An isoleucine in a surface loop, set between two serines, is the landmark of this site on a PLAT domain-containing protein from Spirurina nematodes. Nearby strands offer more hydrophobic side chains, and the starting design, a 64-residue minibinder, lays two helices across them. Every structure and binding outcome here comes from computation, with no experimental measurement behind it.

The target, possibly one domain of a larger protein: MVKSPYFGLGIIDCAYSVVVRTSNKENAGTTANIFVQLTDVEGMQTDKVRLKCSISHRKKFQRGHSDLFLLIEQNPLSKLKSLEVWHEKKGDCKPWLLHSVYIIEHMHHILYQFPCHKWLGDDPDDLVIFSFAKKIMLLRHKNQKD

The starting binder: GEEEREGAKADMRVWAAVVKRRIAELEDFLENNPDADPDDRAQSRELLEKGKIGYAAAMRIINA

Predicted structure:
């Protein structure tokens, strides 16, 4: 009964929506394994989470697409500071041109943007990107509902 | 400031429309294929649930 990550650990444990935008440039997409890790201002971190199944697209990380993932079963974090994105090169996997990542924090309705605009996996030293959070919106009850 | 906020909302509207379409496709699959492979149906229900969570989160930001 409580084994379902959504049913027993559902909305509360699904604290983040992650929207990953692949640049709309020739050859920008990848089939590599992509991982993310969030760090807050207090130094607390999520696990290094593989982005497996895109909710928005059947094939993930294609040029010009934005792919939705949910982070589940992760430690609660305070205000986000940074995002790390890892490109795990396997065989002949192509480099990836990451445009940006939006993150929606569900409990407090906070939108973060993590700009990137960099190739990952083209050079042995380009397997990870650090991006600092740019807080775009904080949704509080300052206005009427509706 | 406000330009960045409106730009983010515009991006979220485009993305939300894609997710809404995917949700409808998953709902249609589940409704019209009760005898499909149980593993495929279970994965579709999982993606549908996750999609609704992400869509609702996006719409809260869009409508803010």

Each mutant is built from, and compared with, the best design so far, the incumbent. Substituted residues always belong to the binder, and the partners they touch belong to the target.

## Positions 16 and 54

The first mutant pairs Ala16→Leu, which has no steady partner, with Gly54→Val, where the second helix grazes Ser17 and Leu68. Predicted binding is improved, and this becomes the incumbent. Val54 packs against Ile55, Leu68 and Leu70, while Leu16 makes no lasting contact. The valine probably fills hydrophobic space that glycine left empty, though neither substitution is tested alone.

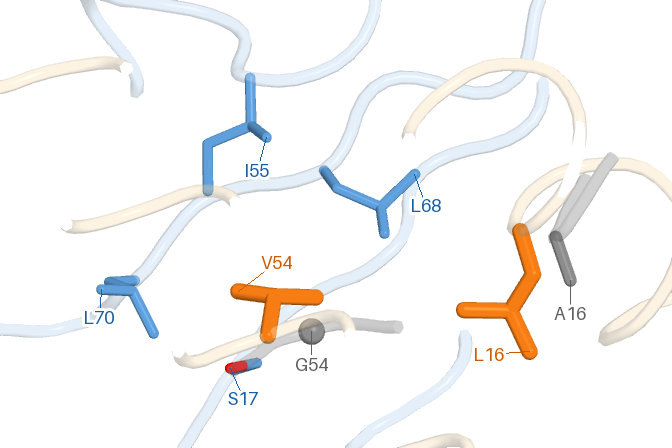
Gly54→Val and Ala16→Leu with the target's Ile55, Leu68 and Leu70; old side chains are gray, new ones orange and target residues blue. Each close-up shows one of several predicted models, with close polar atoms joined by dashes; only those that persist from model to model count as bonds in the text.

## Positions 9 and 49

Lys9→Gln changes a residue with no steady partner, and Glu49→Asn shortens one resting on Leu9. Predicted binding is essentially unchanged, so the incumbent stays. Gln9 picks up Leu138 while Asn49 lets go, perhaps an even trade.

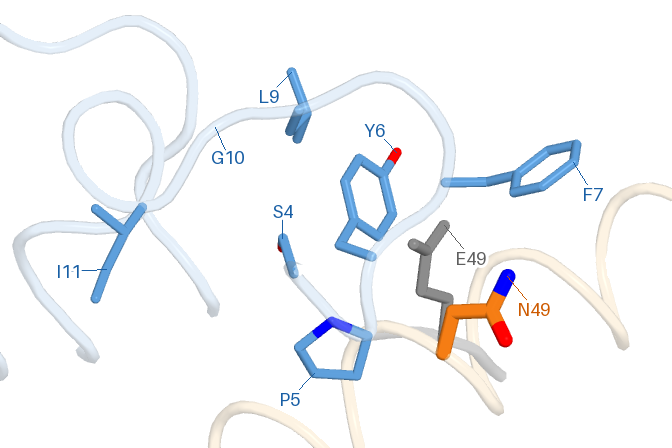
Glu49→Asn near the target's Phe7, Leu9 and Ile11.

## Positions 19, 49, 53 and 60

Val19→Thr alters a contact with Ile55 and Leu68, and Ile53→Arg one with Ile11 and Leu70. Glu49→Gln and Arg60→Gln replace residues lying on Leu9 and His109, respectively. The mutant badly underperforms in silico. Arg53 forms a salt bridge with Asp13, but Thr19 and Gln49 only brush the target and Gln60 loses contact. One ion pair apparently cannot repay so much lost packing.

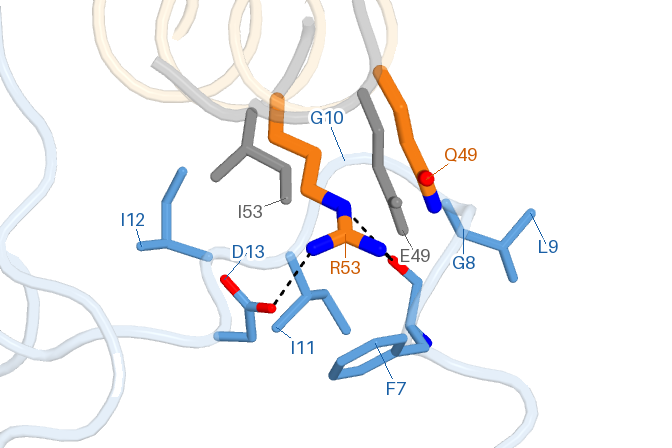
Ile53→Arg and Glu49→Gln beside the target's Leu9, Ile11 and Asp13.

## Positions 1 and 11

Gly1→Ser changes the free tip of the binder. Asp11→Leu removes a salt bridge to the target's Arg21 and a hydrogen bond to Tyr102. The result is a predicted gain, and both substitutions are carried forward. Leu11 keeps the packing on Tyr102, while Ser1 has no steady partner. Leucine may suit that ring better because a carboxylate is costly to strip of water.

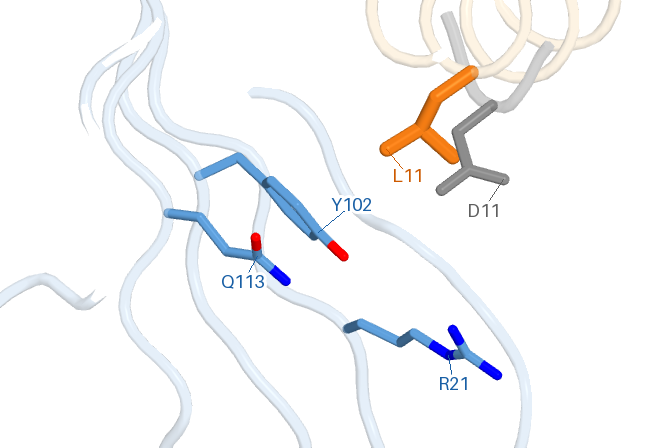
Asp11→Leu with the target's Arg21, Tyr102 and Gln113.

## Positions 5, 18, 22 and 47

Arg5→Ile replaces a residue lying along Leu138 to Arg140. Val18→Phe, Arg22→Lys and Leu47→Phe all change residues that grip the loop from Cys53 to Arg58. Together they are computed to be strongly unfavorable. No reliable pose emerges; the phenylalanines might crowd the loop, but the cause cannot be singled out.

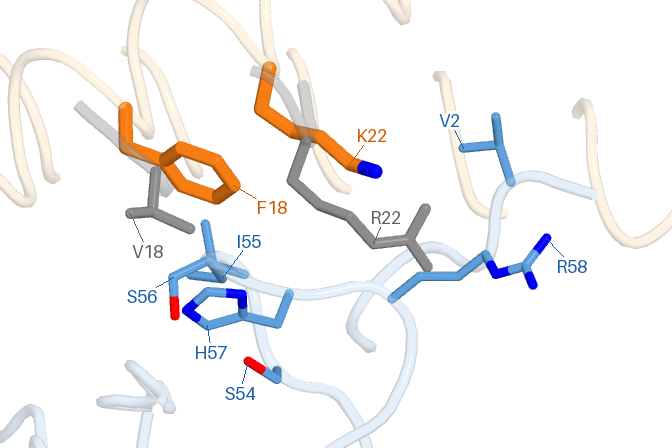
Arg22→Lys and Val18→Phe at the target's loop from Ser54 to Arg58.

## Positions 11, 25, 50 and 51

Leu11→Glu puts a charge back beside Tyr102, and Glu25→Pro changes a helical residue without a steady partner. Lys50→Gln alters packing on Ile55 and Leu70, while Gly51→Leu adds bulk where the binder skims Ile55. Predicted binding is sharply reduced, and the complex cannot be modelled with confidence. The new charge, a helix-distorting proline or crowding at Ile55 could each contribute.

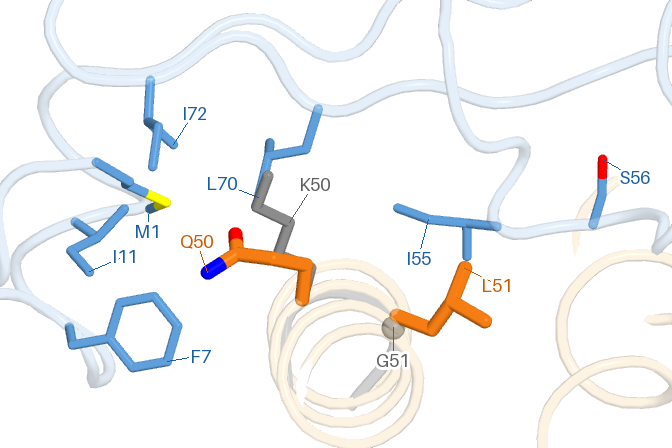
Lys50→Gln and Gly51→Leu, overlaid on the earlier pose, near the target's Ile55 and Leu70.

## Positions 2 and 15

Glu2→Tyr changes a residue that just reaches Arg140. Trp15→Gln removes a broad ring from the target's Val19, Tyr102 and Leu111. The predicted loss is large, with no dependable pose. Tryptophan is the likelier cause, since a slim, polar glutamine is a poor cover for that hydrophobic patch.

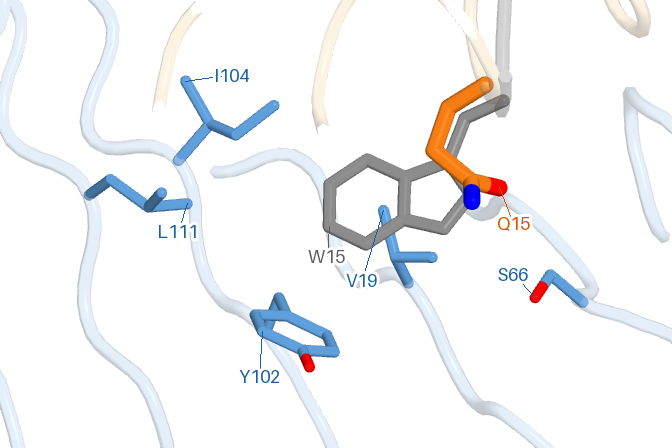
Trp15→Gln with the target's Val19, Tyr102 and Leu111.

## Positions 2 and 21

Glu2→Asp shortens the acid near Arg140, and Arg21→Tyr swaps a binder residue with no steady partner. The pair is predicted to be very harmful. Asp2 now sits near Asp146, where it may be repelled, and Tyr21 stays off the target. These contacts hardly explain so large a drop.

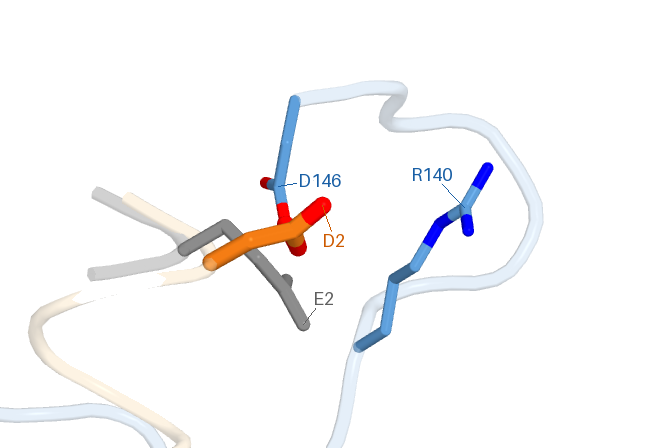
Glu2→Asp with the target's Arg140 and Asp146.

## Positions 12 and 49

Met12→Arg and Glu49→Arg put positive charges where the binder touches Leu138 and Phe7, respectively. In silico, the mutant severely underperforms and finds no convincing pose. Both partners are nonpolar, so neither would be expected to welcome a guanidinium group.

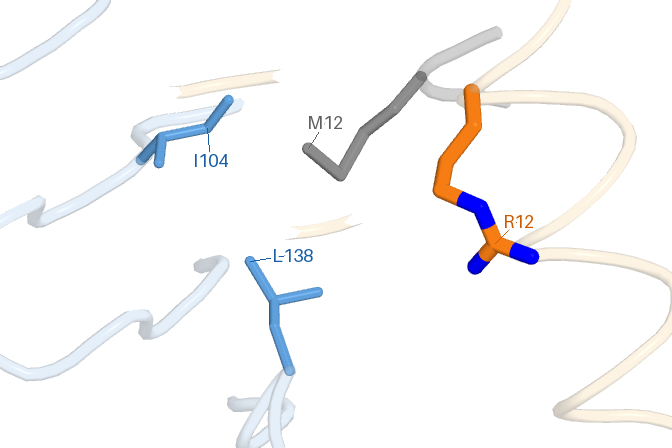
Met12→Arg, overlaid on the earlier pose, near the target's Ile104 and Leu138.

## Positions 4, 5, 54 and 64

Glu4→Tyr changes a light contact with Lys134 and Ile136, and Ala64→Pro another with Leu139. Arg5→Ala trims the side chain along Leu138 to Arg140, and Val54→Ala the one on Leu68 and Leu70. Predicted binding is greatly reduced. Ala5 and Pro64 lose touch with the target, Tyr4 only grazes Met137, and Ala54 keeps both leucines with less surface to offer. Thinner packing on both helices is a plausible explanation.

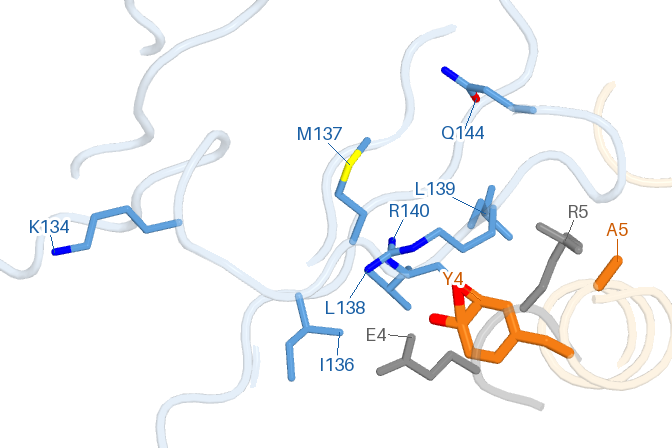
Arg5→Ala and Glu4→Tyr along the target's Lys134 to Arg140.

## Positions 50 and 54

Lys50→Asp reverses a charge on Ile55 and Leu70, while Val54→Ile enlarges the residue on Leu68 and Leu70. A steep predicted loss follows. Asp50 keeps the same neighbors and Ile54 adds Ile55 and Phe69, but the binder's Arg22 slips off His57 and Arg58. Aspartate may bring its charge too close to nonpolar groups, or isoleucine may overfill the space.

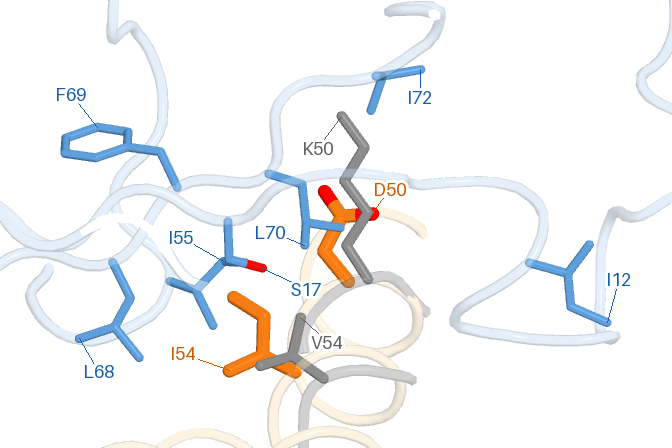
Val54→Ile and Lys50→Asp with the target's Ile55, Leu68, Phe69 and Leu70.

## Positions 4 and 50

Glu4→Arg flips the charge beside Lys134 and Ile136, and Lys50→Arg keeps it over Ile55 and Leu70. The combination is computed to be unfavorable. Arg4 packs on Ile136 and Leu138, and Arg50 reaches Ile72, but the binder shifts and its Arg5 leaves Leu138 and Arg140. The new contacts seem to come at the expense of the old fit.

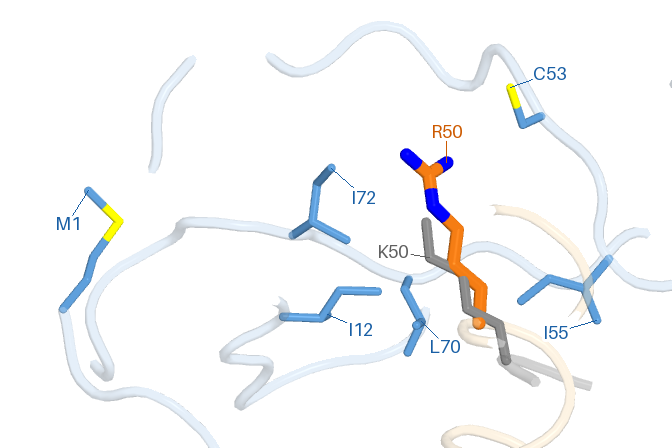
Lys50→Arg with the target's Ile55, Leu70 and Ile72.

## Positions 5 and 53

Arg5→Tyr replaces the residue along Leu138 to Arg140, and Ile53→Trp one touching Ile12. The pair is predicted to be harmless but no real help, so the incumbent stands. Tyr5 holds Leu138 and Leu139 without the like-charge encounter with Arg140, and Trp53 reaches Leu70 and His106. Both positions appear to have room for a ring.

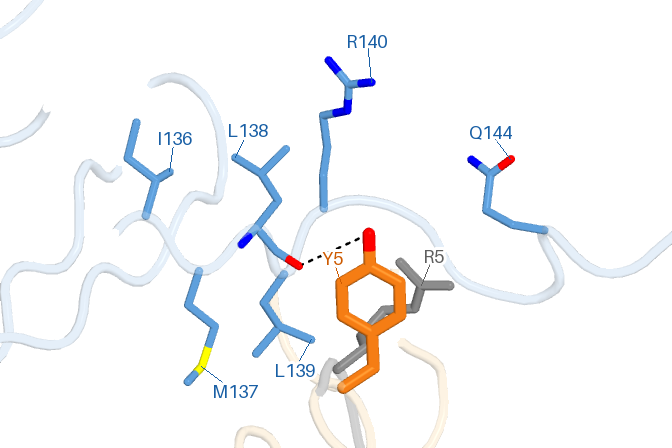
Arg5→Tyr beside the target's Leu138, Leu139 and Arg140.

## Positions 8 and 15

Ala8→Tyr enlarges a small residue against Ile136, while Trp15→Leu shrinks the one on the target's Val19, Tyr102 and Leu111. Predicted binding is heavily reduced, leaving no trustworthy pose. As with glutamine, leucine may be too small to replace tryptophan, although Tyr8 could also clash.

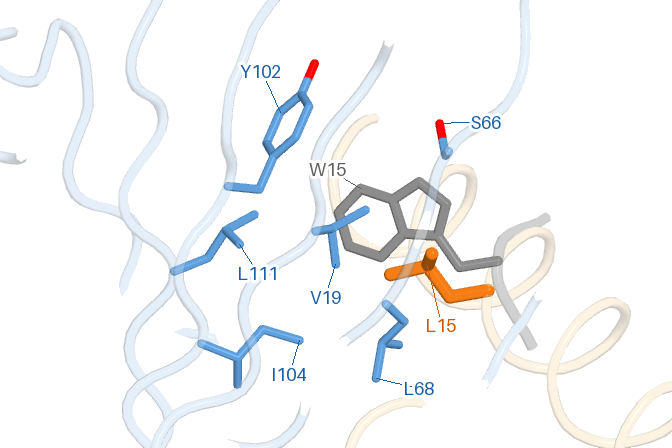
Trp15→Leu, overlaid on the earlier pose, with the target's Val19, Tyr102 and Leu111.

## Positions 18, 24, 26 and 49

Val18→Pro changes a contact with Ser56 and His57, and Glu49→Ala one with Phe7. Ala24→Pro and Leu26→Trp alter residues with no steady partner. This mutant outperforms the incumbent in silico and takes its place. Pro18 keeps valine's partners, Trp26 reaches Ile55, and Pro24 and Ala49 make no lasting contact. The binder's Arg22 gains hydrogen bonds to the backbone of Ser54 and Ile55. The prolines may reshape the helix around this loop, but the credit belongs to the set.

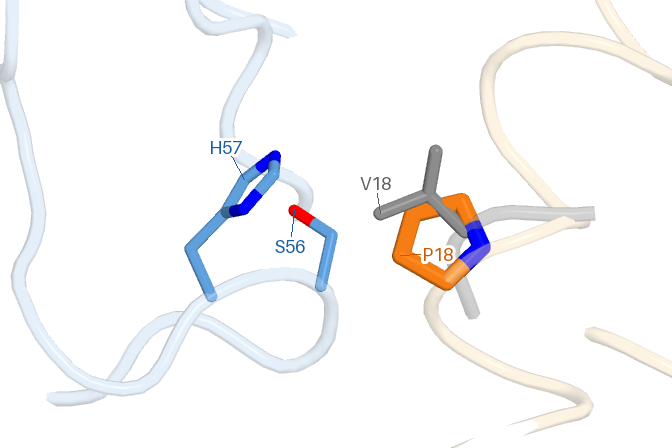
Val18→Pro with the target's Ser56 and His57.

## Positions 11 and 19

Leu11→Phe offers a ring to Tyr102, and Val19→Leu lengthens the side chain on Ile55 and Ser56. The modelled effect is strongly unfavorable, and the pose becomes uncertain. Both substitutions stay hydrophobic, which suggests a problem of size or shape.

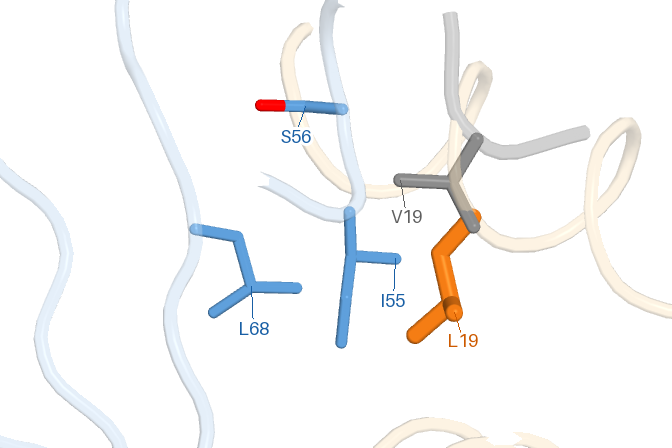
Val19→Leu near the target's Ile55, Ser56 and Leu68.

## Positions 19 and 46

Val19→Arg brings a long, charged side chain to Ile55 and Ser56, while Glu46→Asp changes a residue with no steady partner. Again the predicted loss is large and no credible pose results. Arg19 is the main suspect: threonine, leucine and arginine here all accompany major drops, though never as lone substitutions.

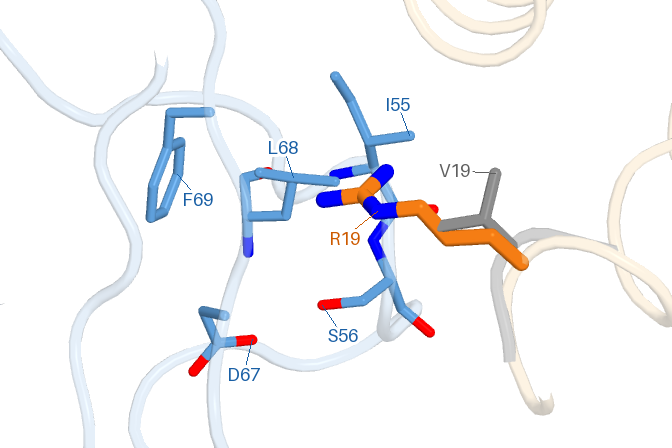
Val19→Arg, overlaid on the earlier pose, near the target's Ile55, Ser56 and Leu68.

## What the target wants

The best design overall carries Gly1→Ser, Asp11→Leu, Ala16→Leu, Val18→Pro, Ala24→Pro, Leu26→Trp, Glu49→Ala and Gly54→Val. Its interface is confidently modelled, and its predicted binding is greatly improved over the start.

Its sequence: SEEEREGAKALMRVWLAPVKRRIPEWEDFLENNPDADPDDRAQSRELLAKGKIVYAAAMRIINA

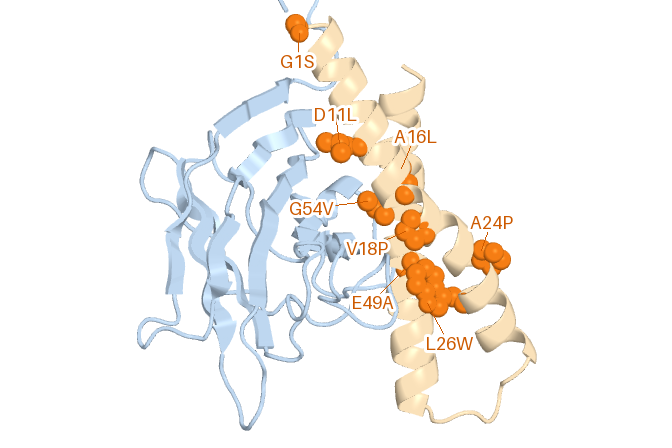
The final complex, with the target pale blue, the binder pale orange and side chains that differ from the start as orange spheres.

The predictions favor a close, largely nonpolar wrap around the target's Ile55, supplied by the binder's Val19, Trp26, Leu47 and Lys50. The binder's Pro18 and Arg22 hold the same loop, the arginine through hydrogen bonds to its backbone.

On the strands, they favor valine at binder position 54 for the target's Leu68 and Leu70, leucine at 11 for Tyr102, and tryptophan at 15 for the target's Val19, Tyr102 and Leu111. Toward the edges, binder position 5 seems to need a large side chain such as arginine or tyrosine along the target's Leu138 and Leu139, while 53 accepts isoleucine or tryptophan.

The predictions weigh against shrinking the binder's Trp15, replacing its Val19 or Lys50, and adding charges against hydrophobic patches, even when a salt bridge is on offer. Because substitutions came in groups, each preference is an inference, but together they point to matching size and shape over simply adding contacts.